Design review of a minibinder against Structural protein 7

Target sequence (Structural protein 7, possibly a single domain of it): MKYTVKLGDYWRVQPFSDVPLKLEHKENLPAIVTYCDSNTAYIYTDLEYQIGQKVSVGGYNISGKKFKLIELSITDFPVFETAQIVEKEDM

Starting binder, 92 residues: SRLERAIERLYEKAAEYAGLGRDKLDRLKELERRDRAGEISSEELEEEHRLLARIYQAGAAVVDDDEDLLAAFNQVLRELQEIQIRIAERRQ

Predicted structure:
């Protein structure tokens, strides 16, 4: 499965090399998160998620508008309510 | 401390930007006090997360080249993640 994920609307996520997907910022999941653009990422995994699944970013702000992503997390309590899976595609 | 004063400045600037009233900011500070004291319920912890997340979201618009505000902004993000983990643990 390839999932398209929106990361939130107010910052520019900088290009990143593959980062882990975690559950609640704790356990690594069998998945890879890849860069798409400044507010969009892809998740590649055999895990099953529905459109609308909330996600949250982990990392740090380089400036007020630039963010370095270190991980993505599946969670019910995202920092941005708009941060969620928006598309899925069978591979 | 310098970081604590910067967090206060960030709260004030972000609340002003978001139109968040004094009552909401006071509520957040009380929830933080209860959290530090170990006197916070699960519902209150979720409320703390929601209010702090609103501050963080607005903070993205008010944090500029100010190094102290940027440090405060990153500290708030770390606190949100720590709260998020604790909420998940309580639900298990």
């Amino acid at each position: 499965m390839k999932y398209t994920v929106k990361l939130g609307d107010y910052w520019r996520v900088q290009p990143f090399s593959d980062v882990p997907l975690k559950l609640e910022h704790k356990e690594n999941l069998p998945a890879i998160v890849t860069y798409c653009d400044s507010n969009t990422a892809y998740i590649y995994t055999d895990l099953e998620y529905q459109i609308g699944q909330k996600v949250s970013v982990g990392g740090y702000n380089i400036s007020g508008k630039k963010f370095k992503l270190i991980e993505l997390s599946i969670t019910d309590f995202p920092v941005f309510e708009t941060a969620q899976i928006v598309e899925k595609e069978d591979m | 401390s310098r970081l604590e004063r910067a967090i206060e400045r960030l709260y004030e600037k972000a609340a002003e930007y978001a139109g968040l009233g004094r009552d909401k900011l006071d509520r957040l500070k009380e929830l933080e006090r209860r959290d530090r004291a170990g006197e916070i319920s699960s519902e209150e912890l979720e409320e703390e997360h929601r209010l702090l997340a609103r501050i963080y979201q607005a903070g993205a618009a008010v944090v500029d080249d100010d190094e102290d505000l940027l440090a405060a902004f990153n500290q708030v993000l770390r606190e949100l993640q720590e709260i998020q983990i604790r909420i998940a643990e309580r639900r298990q």

The site combines target strands, which carry K26, S56 to N61 and F67, with loops carrying E24, H25, I62 to K65, T75 and F77 to F80. The binder meets it mainly through helices 3 and 4. Helix 3 lies against the target's F77 to F80 loop, while helix 4 runs from the target's N61 region past F67 and V79 to H25, K26 and F77.

All structures and binding effects here are computed, not measured. Each round makes one substitution in the parent sequence, meaning the best design so far, and is judged against it.

Round 1. Binding-wise, the H49F variant is predicted to be improved. In helix 3, H49 packs against target F77 and hydrogen-bonds to its backbone. Phenylalanine gives up that bond but extends the packing to target P78 and V79, and binder Q84 gains a hydrogen bond to target S56. A nonpolar ring plausibly suits this hydrophobic loop better than a polar one. H49F enters the parent sequence.

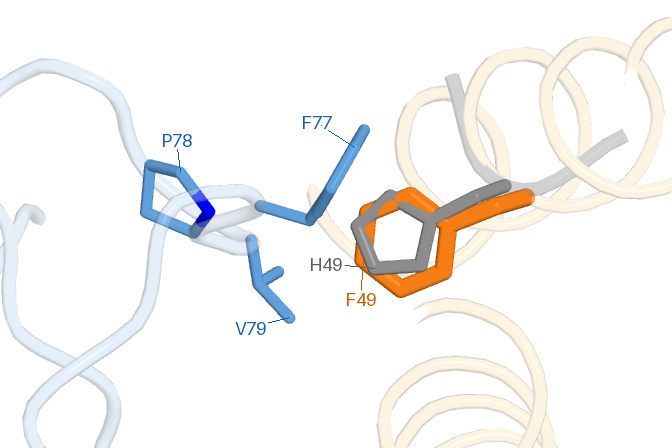
H49F beside target F77, P78 and V79, with the old side chain in gray, the new one in orange and target residues in blue. Each close-up shows one of several predicted models, with close polar atoms joined by dashes; the text goes by what most predictions agree on, which may be fewer bonds.

Round 2. In the modelled complex, F73L is an affinity-neutral change. Leucine rests against target N61 as phenylalanine does, suggesting that this helix 4 position does not need a ring. Binder V63 loses its contact with target G64, and binder N74 loses a hydrogen bond to target N61, at no evident net cost. The parent keeps F73.

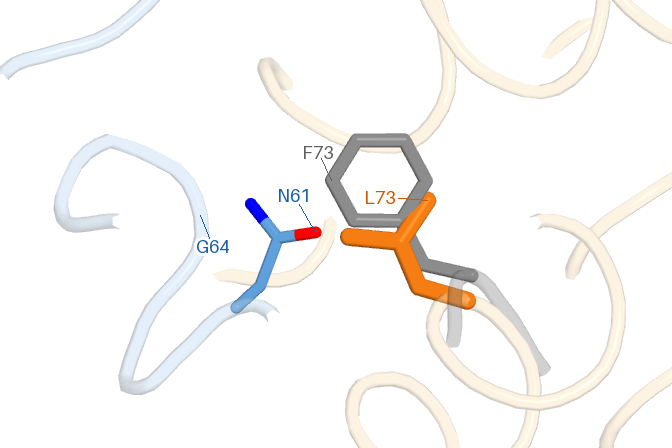
F73L with target N61 and G64.

Round 3. Scoring L70E suggests much poorer binding to the target. L70, in helix 4, lies against target N61, I62 and S63, which glutamate only grazes. Binder F73 picks up target W11, but binder Y56 loses its hydrogen bond to target N61 and binder V63 leaves target G64. A flexible, charged side chain seems a poor replacement for leucine's close nonpolar fit, and L70 stays.

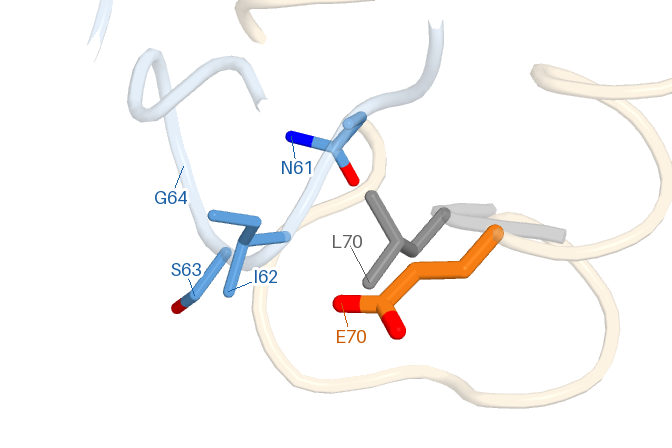
L70E with target N61, I62, S63 and G64.

Round 4. The predicted binding outcome for I85A, compared with the parent sequence, is a loss. Further along helix 4, isoleucine touches target H25 and K26, whereas alanine reaches only K26. The smaller side chain offers less surface, though this result alone does not establish the H25 contact as the cause. The substitution is dropped.

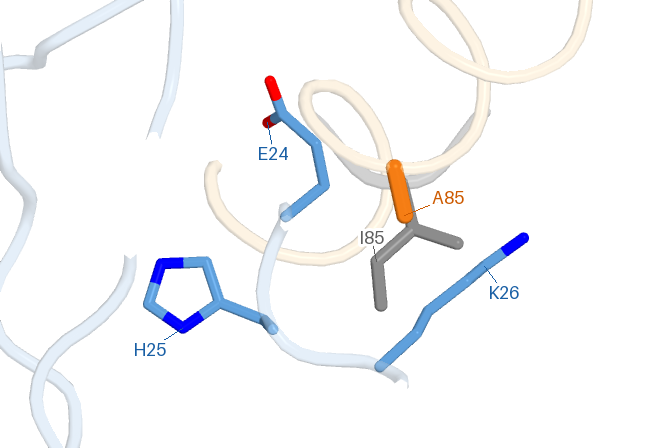
I85A with target E24, H25 and K26.

Round 5. R91V leaves predicted binding impaired. Near the end of helix 4, R91 packs against target F77, while valine makes no lasting contact with the target. Arginine can lay its long chain and flat charged tip along an aromatic ring, and valine is probably too short to do anything comparable. R91 remains.

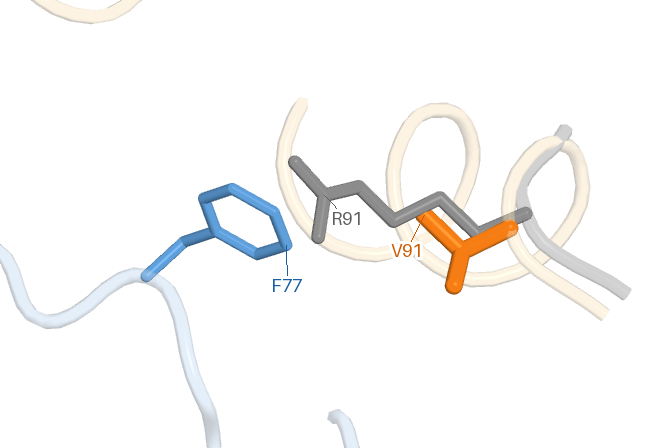
R91V with target F77.

Round 6. For the binder in complex with the target, F49L is computed to reduce affinity. Leucine keeps target V79 but lets go of F77 and P78. Binder Q57 and Q84 also lose hydrogen bonds, to the target's V79 backbone and S56 respectively, and new contacts such as a bond from binder Y56 to target W11 do not compensate. Hydrophobicity alone seems insufficient without the ring's breadth, so F49 stays.

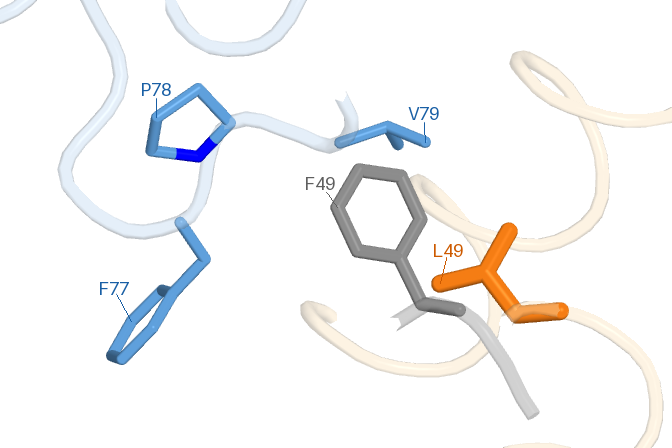
F49L with target F77, P78 and V79.

Round 7. The calculation for L70F points to far weaker binding. Phenylalanine still covers target N61, I62 and S63, but other contacts disappear: binder V63 with target G64, binder Q81 with target H25, and a hydrogen bond from binder N74 to target N61. The larger ring may shift how helix 4 sits. Taken with L70E, this suggests that both size and nonpolar character matter, and L70 is retained.

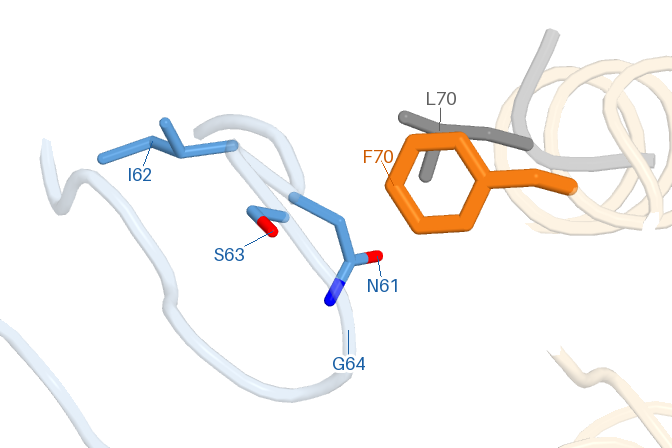
L70F with target N61, I62, S63 and G64.

Round 8. Against the parent sequence, L80F comes out as a large predicted loss. Either side chain at this helix 4 position contacts target V79. With phenylalanine, however, binder F49 no longer reaches target P78 or V79, and binder N74 loses a hydrogen bond to target N61. The added ring probably crowds F49 out of its place on the loop. The parent keeps L80.

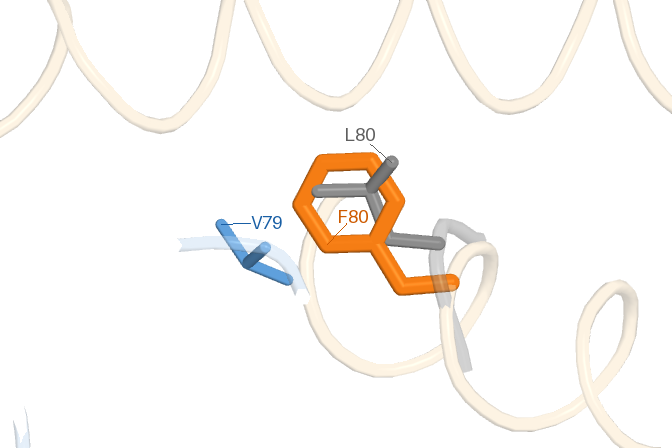
L80F with target V79.

Round 9. In modelled binding, the R91Y variant is impaired. Tyrosine packs against target F77 just as arginine does, so the contacts do not explain the decline. Since valine also falls short, arginine's positive charge or flexible reach may contribute something beyond simple contact. R91 is kept.

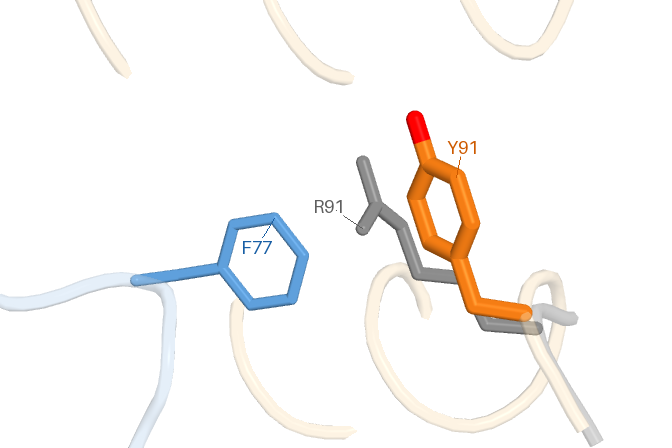
R91Y with target F77.

Round 10. In the complex, Q81N is expected to enhance affinity. Q81, in helix 4, leans on target H25 and hydrogen-bonds to the backbone of target V57. Asparagine, one methylene shorter, releases V57 and forms a hydrogen bond with H25 while still packing against it. The shorter amide seems better placed for that histidine. Q81N joins H49F in the parent sequence.

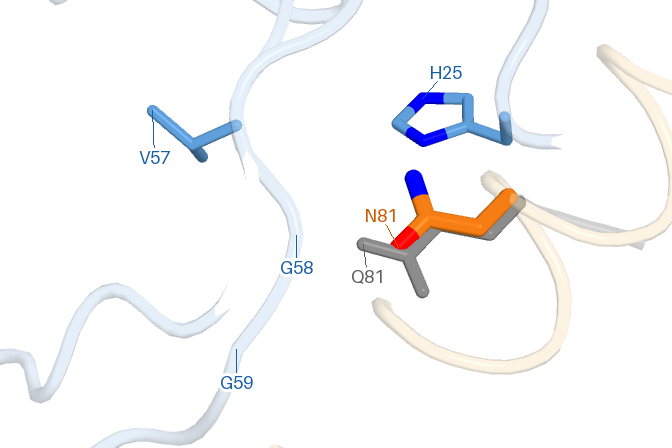
Q81N with target H25, V57, G58 and G59.

Round 11. Scoring D64E suggests essentially unchanged binding. D64 sits in the binder loop between helices 3 and 4 and has no consistent target contact, and glutamate merely brushes target G64. Keeping the charge while adding a little length at the edge of the site appears to matter little. The parent is unchanged.

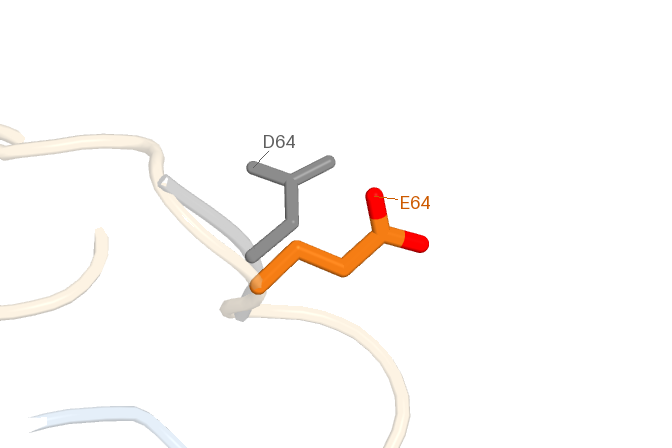
D64E, with no target residue close enough to be drawn.

Round 12. The computed outcome for Y56W, relative to the parent sequence, is a loss. From helix 3, Y56 packs against target W11, V79 and F80 and hydrogen-bonds to target N61. Tryptophan retains only F80. It lacks the hydroxyl, and its wider ring system presumably cannot settle where tyrosine links these parts of the site. Y56 stays.

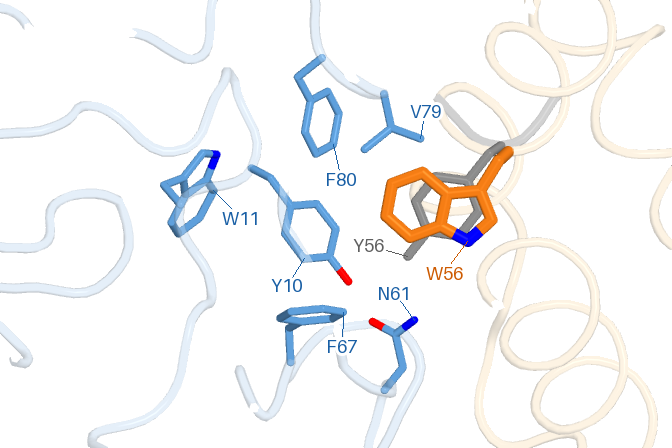
Y56W with target Y10, W11, N61, F67, V79 and F80.

Round 13. The N74E variant is predicted to be severely impaired in binding. N74, in helix 4, packs against target Y60 and N61 and hydrogen-bonds to both the backbone and side chain of N61. Glutamate keeps only Y60, and binder Y56, V63 and L70 lose their links to target N61, G64 and S63, respectively. An amide can donate and accept hydrogen bonds, while the longer carboxylate only accepts, which may explain the disruption. N74 is retained.

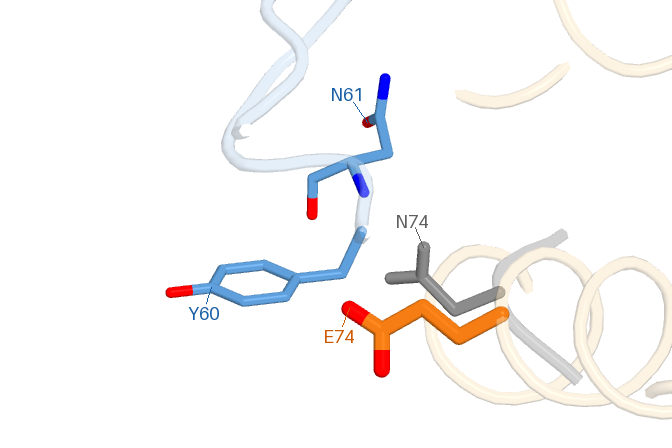
N74E with target Y60 and N61.

Round 14. In the modelled complex, N74S is an affinity-reducing change, though less so than N74E. Serine preserves the Y60 contact and the bond to the target's N61 backbone, but loses the packing and side-chain bond with N61. Binder I85 also leaves target K26. A small hydroxyl apparently does only part of asparagine's job, and the parent keeps N74.

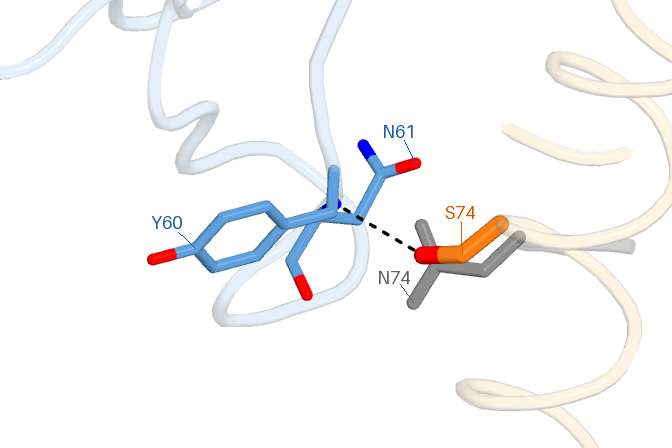
N74S with target Y60 and N61.

Round 15. The calculation for I85P suggests better binding. Proline keeps target K26 but loses H25, and the salt bridge from binder E89 to target K26 disappears. These contacts do not explain the gain, particularly as alanine also keeps only K26 and fares worse. Proline often bends a helix and may reposition the end of helix 4, but the parent now also carries N81, which complicates the comparison. I85P is carried forward.

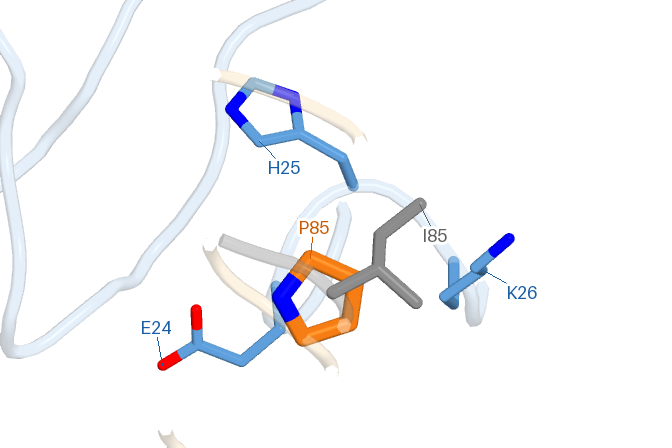
I85P with target E24, H25 and K26.

Round 16. Measured against the parent sequence in the computation, L77Q is a loss. Binder L77, in helix 4, rests on target F67. Glutamine keeps that contact and adds a hydrogen bond to the target's V57 backbone, while binder Y56 loses target V79. The new bond probably fails to repay the cost of burying a polar amide among hydrophobic residues. L77 remains.

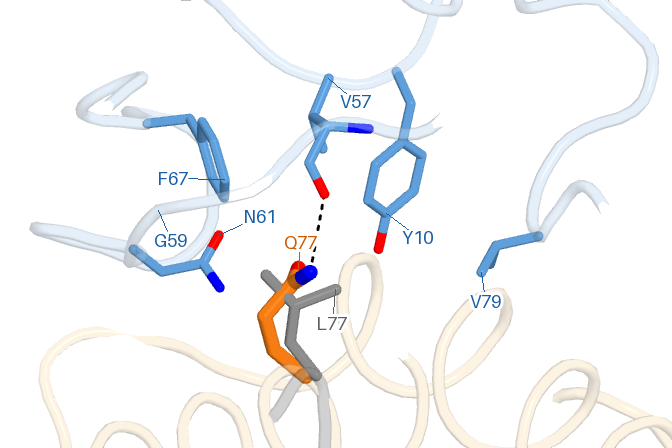
L77Q with target Y10, V57, G59, N61, F67 and V79.

Round 17. Binding-wise, the L80P variant is predicted to be greatly impaired. Proline scarcely reaches target V79, and binder F49, Y56 and L70 lose their links to target P78, N61 and S63, respectively. Binder F73 gains target W11 and binder N81 bonds to target S56 and V57, without making up the difference. Proline likely both removes needed packing and distorts the middle of helix 4. L80 stays.

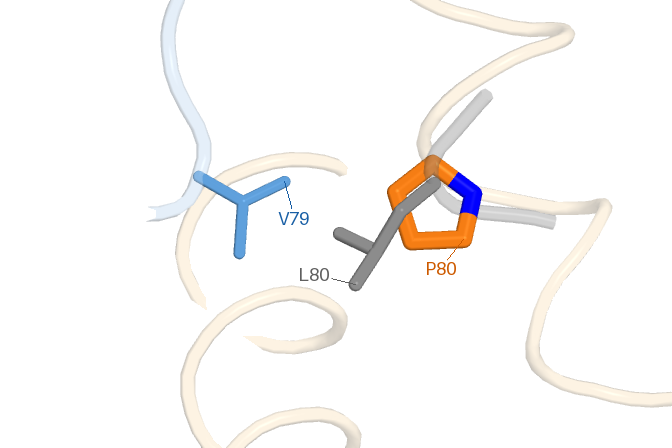
L80P with target V79.

Round 18. For the bound design, N81H is computed to reduce affinity sharply. Histidine still packs against target H25 but trades the hydrogen bond with it for bonds to target S56 and the V57 backbone. Binder Q84 loses its packing on H25, while binder E89 regains its salt bridge to target K26. Like the original glutamine, histidine reaches V57 and underperforms asparagine, which suggests that a compact group bonded to H25 fits best. N81 is kept.

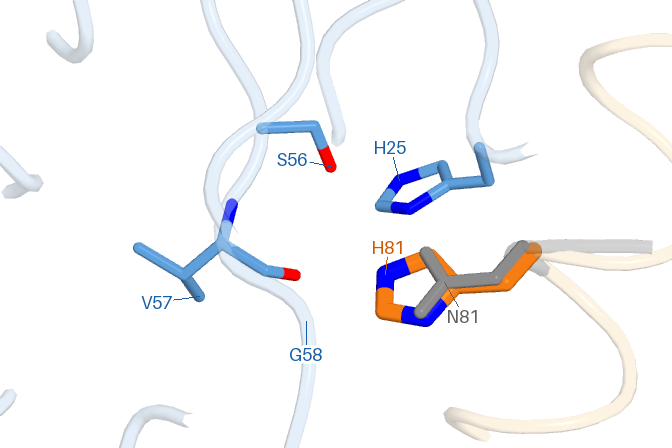
N81H with target H25, S56, V57 and G58.

Round 19. Scoring A60I suggests about the same binding. In helix 3, alanine only skims target G64 and K65, whereas isoleucine packs against target Y10, W11 and F80. Binder Y56 loses target V79, however, and binder N74 loses a hydrogen bond to target N61. The new hydrophobic contacts may be offset by disturbance of existing ones. The parent keeps A60.

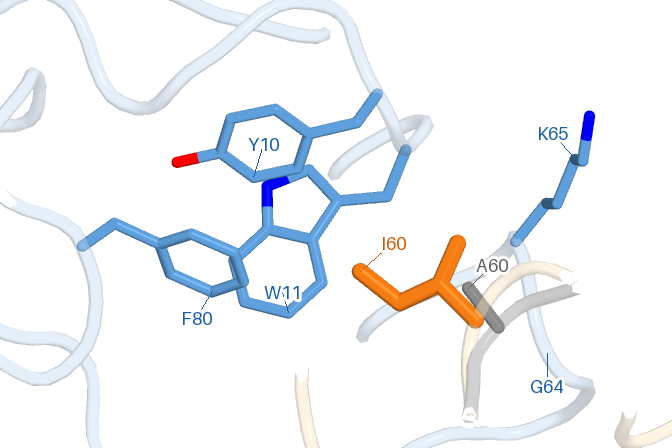
A60I with target Y10, W11, G64, K65 and F80.

The best design overall is H49F+Q81N+I85P. It is predicted to bind far better than the starting binder, and its interface is modelled with confidence.

Final binder sequence: SRLERAIERLYEKAAEYAGLGRDKLDRLKELERRDRAGEISSEELEEEFRLLARIYQAGAAVVDDDEDLLAAFNQVLRELNEIQPRIAERRQ

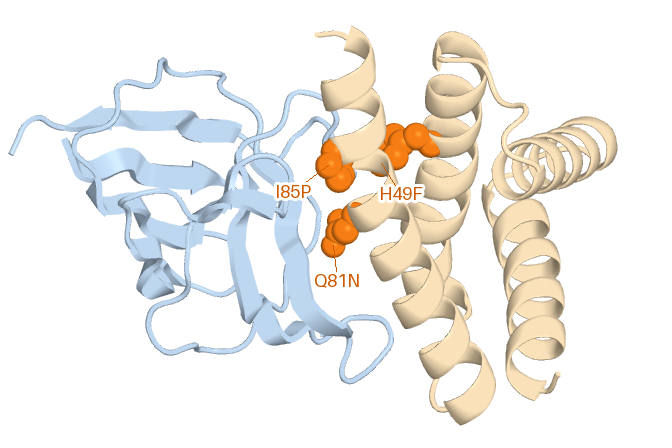
The whole final complex, with the target in pale blue, the binder in pale orange and the side chains that differ from the start as orange spheres.

The predictions favor a binder that covers the target's F77 to V79 loop with well-fitted side chains: phenylalanine at binder position 49 across the loop, leucine at 80 against V79, and arginine at 91 against F77. Around target N61, they favor asparagine at binder position 74 for its hydrogen bonding, tyrosine at 56 to link N61 with V79 and F80, and leucine at 70 along N61 to S63. Target F67 is best met by nonpolar leucine at binder position 77, and target H25 by the short amide of asparagine at 81. Proline is preferred at binder position 85, beside target K26, for reasons that remain unclear. Binder positions 60, 64 and 73 tolerate the substitutions tried.

The same predictions argue against larger rings at binder positions 56, 70 and 80, glutamate at 70 or 74, glutamine at 77, proline at 80 and histidine at 81. They also disfavor trimming to leucine at 49, serine at 74 or alanine at 85, and replacing R91 with valine or tyrosine. An added hydrogen bond or packing contact is not enough in itself, and appears to help only when the neighboring side chains keep their fit.